# Editing a minibinder against an archaeal rubrerythrin domain

The target is an archaeal protein containing a rubrerythrin diiron-binding domain. The binding site is a largely helical surface that mixes nonpolar and charged side chains and extends to the end of the chain.

Target sequence: MNMDSSSGKSSLSGREFGKVREDILRKTIRMKEKIGNRYNLMSQESNMDNVKSILRNLAQQELEDKALIEKLIKAGKTAYNTPISDVRDYEMLDHLISDDLEHVSANDLNGVLLSAIKTTKDLHNLLELMSKEYTEPEISGVLNMLAQHELRNKGKIEELYEEFVNKNYW

Starting binder, a helical minibinder of 78 residues: MTIEDIFELLYETDNPARRARALKRRFAEVSLPDLTRLLEEMRELYRAEKKHMDFDRRARVFQAISELRAAIRAKAAQ

Predicted complex (target, then binder):
């Protein structure tokens, strides 16, 4: 229970929330790894220096986000392997991310930026939806923090798109 | 083809790459004079309405302008 007398209920401690929290964070890392790898691949495929530079910066942001999330995992001090109870949302995210970046031409700066904006929008929306599925503040709070971080990422890319557009009136 | 037809294509999907492909396919069927007219109409629409467009609408309009310019270049090269 310390000795609380409900031995089954002591298993509802921070350990259980820590396991779910860690699983969420590790799944988010996997998604950001996939996104970053796709940006790196498109950078290698592009023959336009400005597009290559933008793609490398997008990939670097994903790497920094992964490092941030790894620190959040360590701060929780939990290393349990516990299956998540509802994996449908993460499987849908895999599909959305693949769809967002599928068939994006690596030489089309407009398409690259708009697809990156859509990717951050989709991740934000899923994380926000997931944050409403959990009543535990330790879980819903981290999901909301990640959703807000993706919203800031989206805004940064939108600002870059506006600079591109203002310079090149179509 | 009309401006309304272009906006129907722009709002069929939220996926920018799919929008670009749909516009390319449709504009390939449009004559050079009509493409030129549509480009100018889209530019005028932007100039008249830009203060009231959010980011998403501006981006769709610019995507259409970009694809119209590409289609015009392609027809002029034939």
């Amino acid at each position: 229970m310390n000795m609380d007398s409900s031995s089954g209920k002591s298993s509802l401690s921070g350990r259980e929330f820590g396991k779910v929290r860690e699983d969420i964070l590790r799944k988010t890392i996997r998604m950001k790894e996939k996104i970053g790898n796709r940006y790196n691949l498109m950078s290698q495929e592009s023959n336009m220096d400005n597009v290559k530079s933008i793609l490398r910066n997008l990939a670097q942001q994903e790497l920094e986000d992964k490092a941030l999330i790894e620190k959040l995992i360590k701060a929780g001090k939990t290393a349990y392997n516990t299956p998540i109870s509802d994996v449908r949302d993460y499987e849908m995210l895999d599909h959305l991310i693949s769809d967002d970046l599928e068939h994006v031409s690596a030489n089309d700066l407009n398409g690259v930026l708009l697809s990156a904006i859509k990717t951050t929008k989709d991740l934000h929306n899923l994380l926000e939806l997931m944050s409403k599925e959990y009543t535990e503040p330790e879980i819903s709070g981290v999901l909301n923090m990640l959703a807000q971080h993706e919203l800031r990422n989206k805004g940064k890319i939108e600002e870059l798109y506006e600079e591109f557009v203002n310079k090149n009136y179509w | 083809m009309t401006i309304e037809d272009i906006f129907e294509l722009l709002y069929e999907t939220d996926n920018p790459a799919r929008r670009a492909r749909a516009l390319k396919r449709r504009f390939a069927e449009v004559s050079l004079p009509d493409l030129t007219r549509l480009l100018e109409e889209m530019r005028e629409l932007y100039r008249a309405e830009k203060k009231h467009m959010d980011f998403d609408r501006r981006a769709r309009v610019f995507q259409a302008i970009s694809e119209l310019r590409a289609a015009i270049r392609a027809k002029a090269a034939q």

All structures and outcomes here come from comparing computed predictions, and none is measured. Each edit is made to the binder and judged against the working design, the best so far.

## Design 1: A59D

Ala59, in binder helix 4, rests against target Tyr161. What does A59D do?

Predicted binding is much weaker, and the binder has no reliable placement. A larger, charged side chain probably fits poorly against the ring. Ala59 stays.

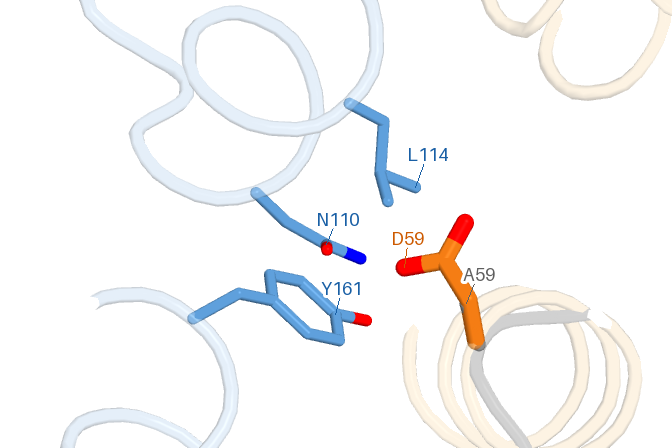
A59D on the earlier design's pose near target Leu114 and Tyr161, with the old side chain gray, the new one orange and target residues blue. Here and below, any dashes link polar atoms that lie close in one sampled model; the discussion ignores those that don't recur across predictions.

## Design 2: S66Y

Ser66, also in helix 4, only grazes target Asn110. How does S66Y fare?

The modelled interface improves, and this becomes the working design. Tyr66 lies against Asn110 and hydrogen-bonds to target Asp108, apparently spanning a gap that serine cannot.

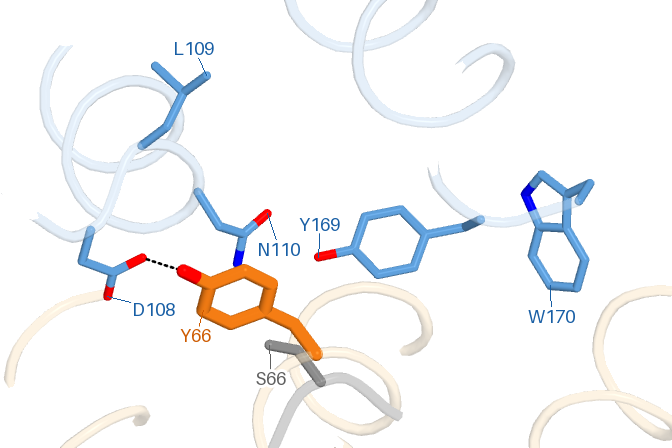
S66Y with target Asp108, Leu109 and Asn110.

## Design 3: F55L

Phe55 in helix 4 nestles among target Ile117, Glu158, Tyr161 and Glu162. What follows from F55L?

The edit is expected to hurt badly and is dropped. No dependable pose emerges. Leucine is also nonpolar, but likely cannot cover this patch as a broad, flat ring does.

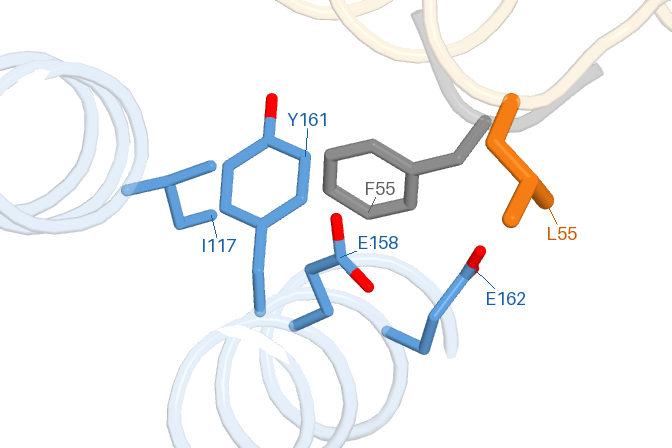
F55L on the earlier design's pose, with target Ile117, Glu158, Tyr161 and Glu162.

## Design 4: R43K

Arg43 in helix 3 leans on target Trp170. What is the effect of R43K?

Predicted binding is stronger, so Lys43 joins Tyr66 in the working design. It keeps the Trp170 contact, and its backbone hydrogen-bonds to target Tyr169. The slimmer side chain may let the target's tail settle closer.

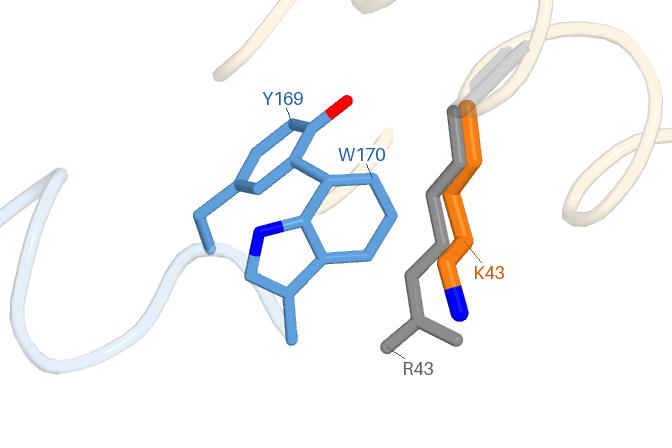
R43K with target Tyr169 and Trp170.

## Design 5: F55P

Binder Phe55 still contacts target Ile117, Glu158, Tyr161 and Glu162. What happens with F55P?

The modelled interface deteriorates sharply, leaving the binder's position uncertain. Like leucine, proline lacks the aromatic surface, and it may also distort the helix. Phe55 remains.

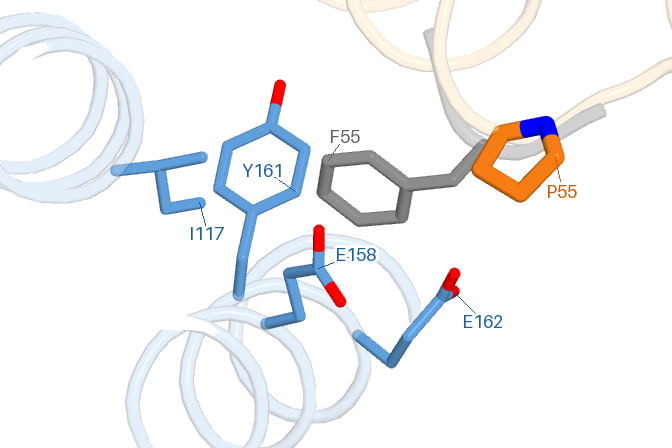
F55P on the earlier design's pose, with target Ile117, Glu158, Tyr161 and Glu162.

## Design 6: Y66V

Binder Tyr66 now hydrogen-bonds to target Asp108 and touches Asn110 and Phe164. How does Y66V compare?

Predicted binding is far weaker, so tyrosine stays. Val66 contacts target Tyr169 instead. With neither the reach nor the hydroxyl to bond with Asp108, it seems a poor substitute.

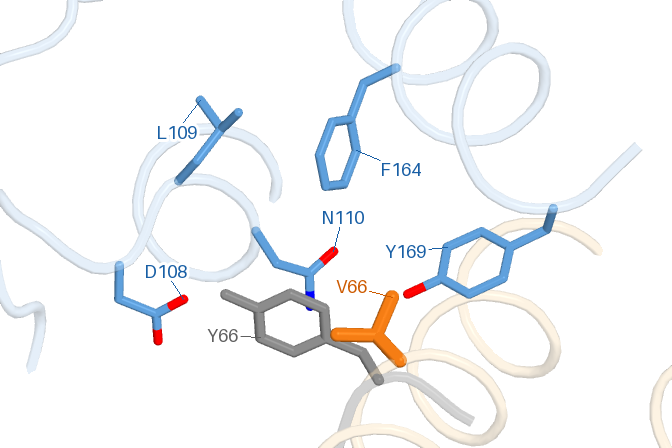
Y66V with target Asp108, Asn110, Phe164 and Tyr169.

## Design 7: F55L

The working design now carries Lys43, with Phe55 still against target Ile117, Glu158, Tyr161 and Glu162. What does F55L do in this setting?

Again the modelled interface deteriorates greatly, with no trustworthy pose, and the edit is discarded. Lys43 evidently does not make up for the missing ring.

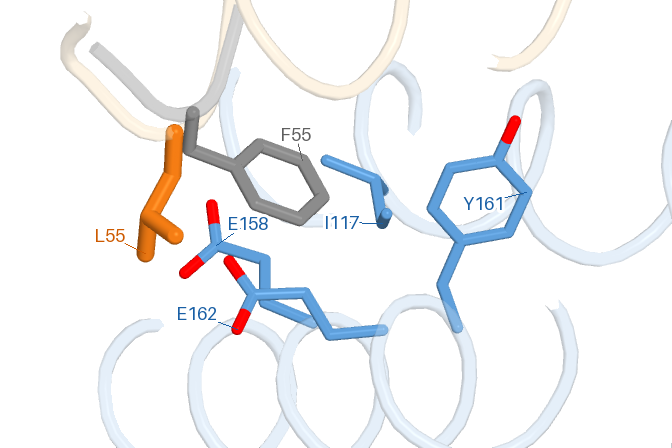
F55L with target Ile117, Glu158, Tyr161 and Glu162.

## Design 8: F62L

Phe62 in helix 4 sits against target Phe164, Val165 and Tyr169. What comes of F62L?

It is expected to hurt greatly and is not kept. Leu62 retains only Val165. Hydrogen bonds from binder Tyr66 to target Asp108 and from binder Arg69 to the backbone of target Asn168 also vanish, suggesting that the ring steadies its surroundings.

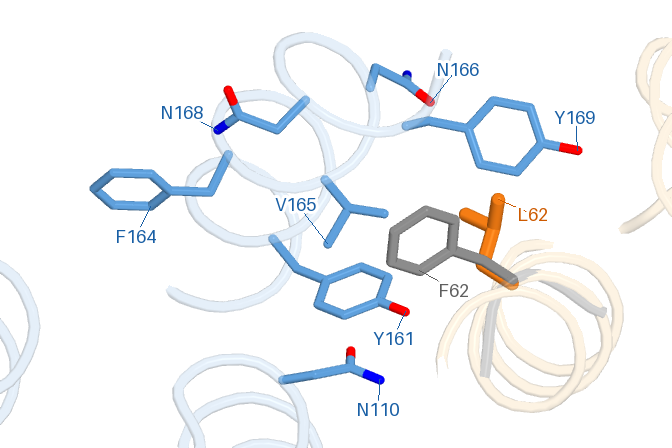
F62L with target Phe164, Val165, Asn168 and Tyr169.

## Design 9: R47Y

Arg47 in helix 3 just brushes target Tyr169. How does R47Y turn out?

Predicted binding is weaker, and arginine stays. Tyr47 does settle against target Trp170, so the contacts leave the loss unexplained.

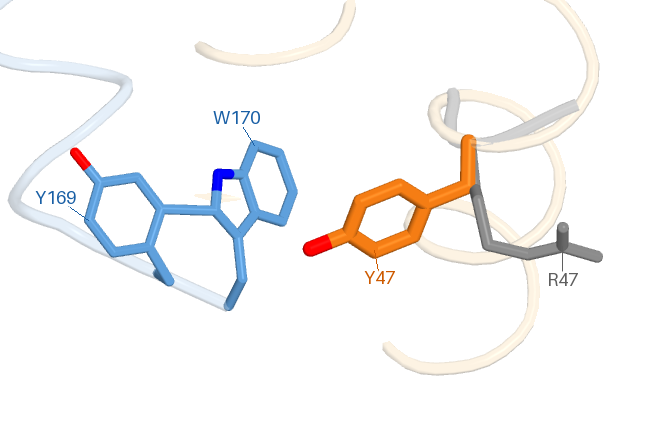
R47Y with target Tyr169 and Trp170.

## Design 10: R58K

Arg58 in helix 4 forms a salt bridge with target Glu162. What does R58K bring?

The modelled interface deteriorates markedly, and the edit is set aside. The bridge survives, but binder Arg21, Tyr46 and Ala59 lose touch with target His103, Tyr169 and Tyr161 respectively, while binder Tyr66 and Arg69 meet Tyr169. Lysine's shorter reach may shift the whole fit.

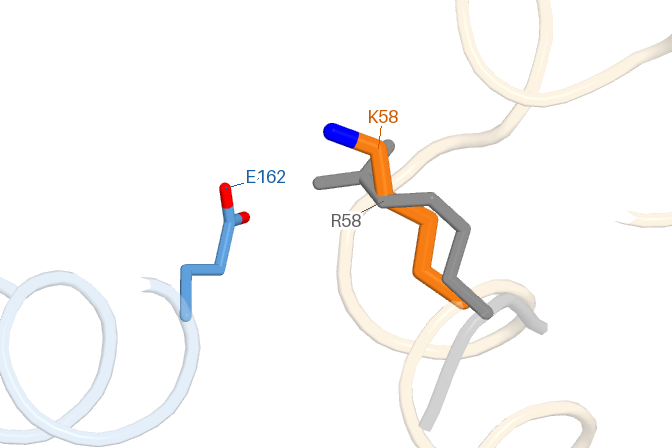
R58K with target Glu162.

## Design 11: R19W

Arg19 in helix 2 makes only glancing contact with target Leu114. What is the result of R19W?

Predicted binding is much weaker, with no settled pose, so Arg19 remains. The rigid ring system may not fit, though so light a contact reveals little about the cause.

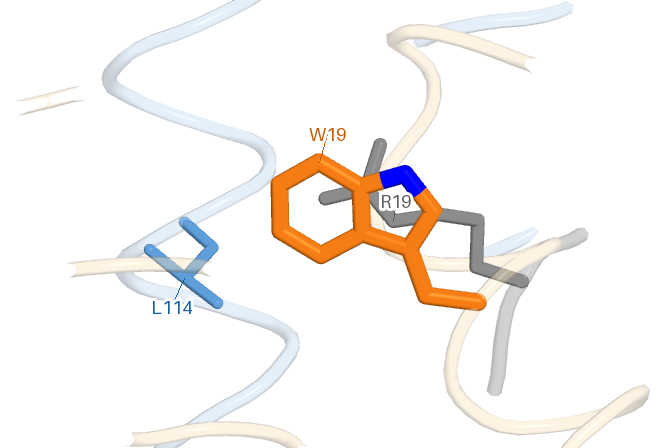
R19W with target Leu114.

## Design 12: A17L

Ala17 in helix 2 skims target Glu102, His103, Val104 and Ser115. How does A17L perform?

The edit is expected to hurt severely and is dropped. Leu17 reaches Val104, but binder Arg18 loses its salt bridge to target Asp99, and binder Phe62 and Gln63 part from target Phe164 and Leu114. The added bulk probably pushes the surfaces apart.

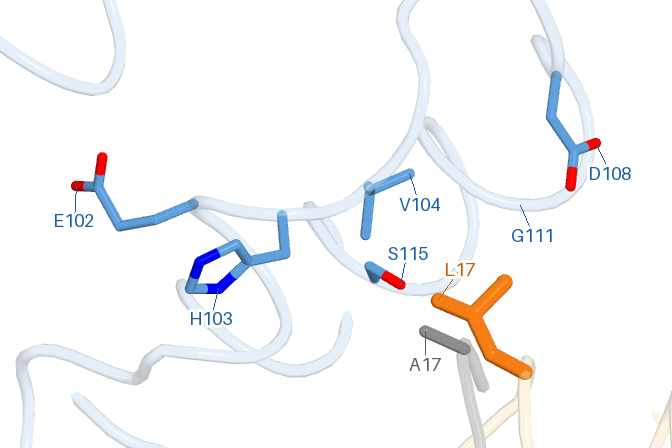
A17L with target Glu102, His103, Val104 and Ser115.

## Design 13: A17D

Binder Ala17 still lies close to target Glu102, His103, Val104 and Ser115. What about A17D?

Predicted binding is far weaker, and no reliable pose is found. Both replacements are larger than alanine, which points to limited room, and aspartate may also repel Glu102. Alanine stays.

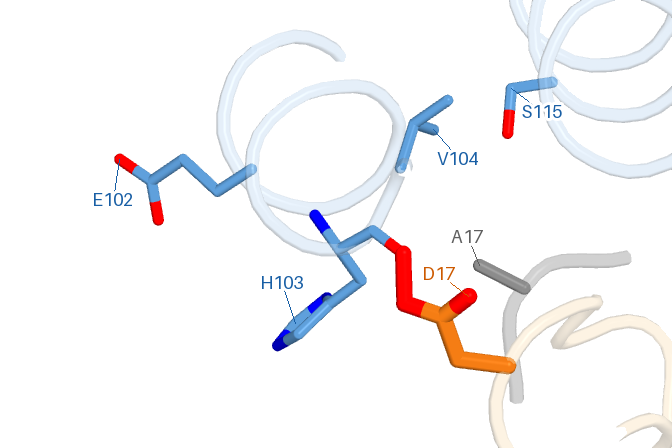
A17D with target Glu102, His103, Val104 and Ser115.

## Design 14: E67P

Glu67 in helix 4 sits near target Asp108, which is also negative. What does E67P do?

The modelled interface deteriorates steeply, so Glu67 is retained. Pro67 makes no lasting target contact. Binder Arg69 gains contact with target Tyr169, but neighboring Tyr66 loses its hydrogen bond to Asp108. Proline likely disturbs the helix, outweighing any relief from repulsion.

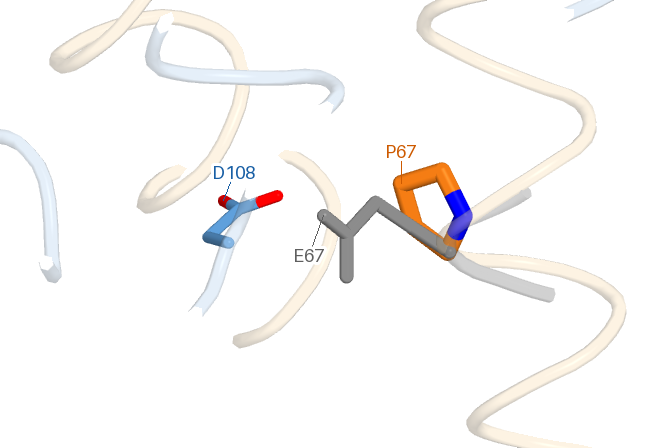
E67P with target Asp108.

## Design 15: P16A

Pro16, at the start of helix 2, presses against target Leu114 and Lys118. How does P16A fare?

It is expected to hurt greatly and is discarded. The binder's placement becomes uncertain. This proline probably supplies both nonpolar contact and a rigid opening to the helix.

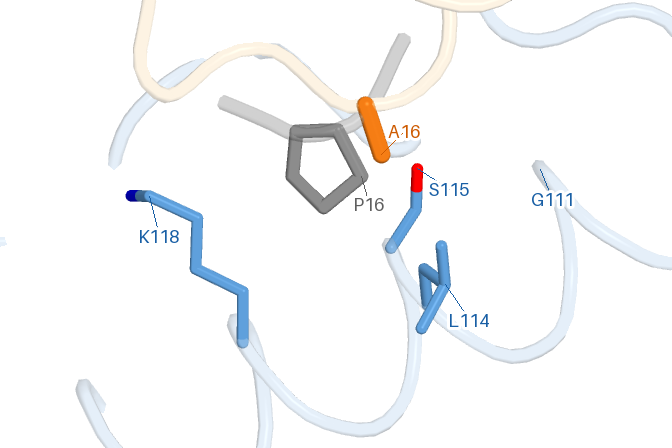
P16A with target Leu114, Ser115 and Lys118.

## Design 16: A59K

Binder Ala59 continues to rest on target Tyr161. What happens with A59K?

Predicted binding is much weaker, without a dependable pose, and Ala59 is kept. Since either charge fares badly, the spot seems to need a small, uncharged residue, though size and charge are not tested separately.

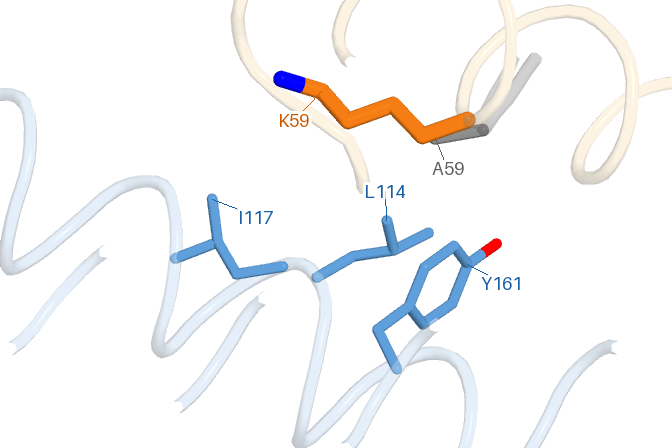
A59K with target Leu114, Ile117 and Tyr161.

## Design 17: N15Y and K24R

Asn15, in the loop before helix 2, now only grazes target Asp99, Asp100 and Lys118. Lys24, in that helix, has no steady partner on the target. What do N15Y and K24R do together?

The modelled interface improves, and both edits are carried forward. Tyr15 lies against target Leu96, Asp100 and Lys118 and hydrogen-bonds to Asp122, while Arg24 forms a salt bridge with target Asp108. Binder Ala17 now touches target Asp100 and bonds to it through its own backbone, and binder Tyr46 meets target Val165. Longer reach toward acidic partners plausibly helps, but neither edit can be credited alone.

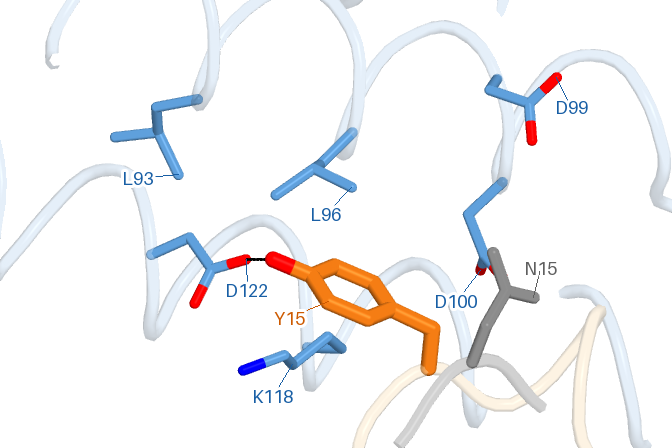
N15Y with target Leu96, Asp100, Lys118 and Asp122.

## The resulting binder

Design 17 is the best overall, combining N15Y, K24R, R43K and S66Y. Its modelled interface is confident, and predicted binding is far stronger than at the start.

Final sequence: MTIEDIFELLYETDYPARRARALRRRFAEVSLPDLTRLLEEMKELYRAEKKHMDFDRRARVFQAIYELRAAIRAKAAQ

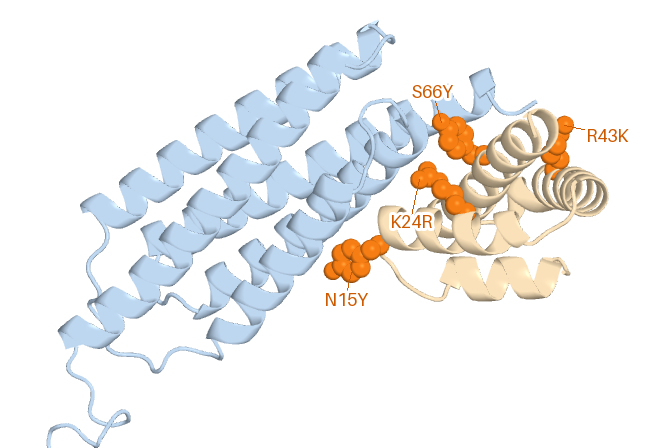
The final complex, with the target pale blue, the binder pale orange and side chains that differ from the start as orange spheres.

## What this target wants from a binder

The predictions favor aromatic side chains along binder helix 4: Phe55 against target Ile117 and Tyr161, Phe62 against Phe164, Val165 and Tyr169, and Tyr66 reaching Asp108. They also favor compact residues where the surfaces come close, namely binder Ala17, Ala59 and Pro16.

Around these, the modelled interface pairs binder Arg18 and Arg58 with target Asp99 and Glu162. Arginine is preferred to lysine at binder position 58, yet lysine is preferred at 43, beside target Trp170. Binder Tyr15 and Arg24 are favored as a pair, reaching target Asp122 and Asp108.

The predictions argue against shrinking the helix 4 aromatics, enlarging or charging the two alanines, removing Pro16, putting proline at binder position 55 or 67, and swapping Arg19 for tryptophan or Arg47 for tyrosine.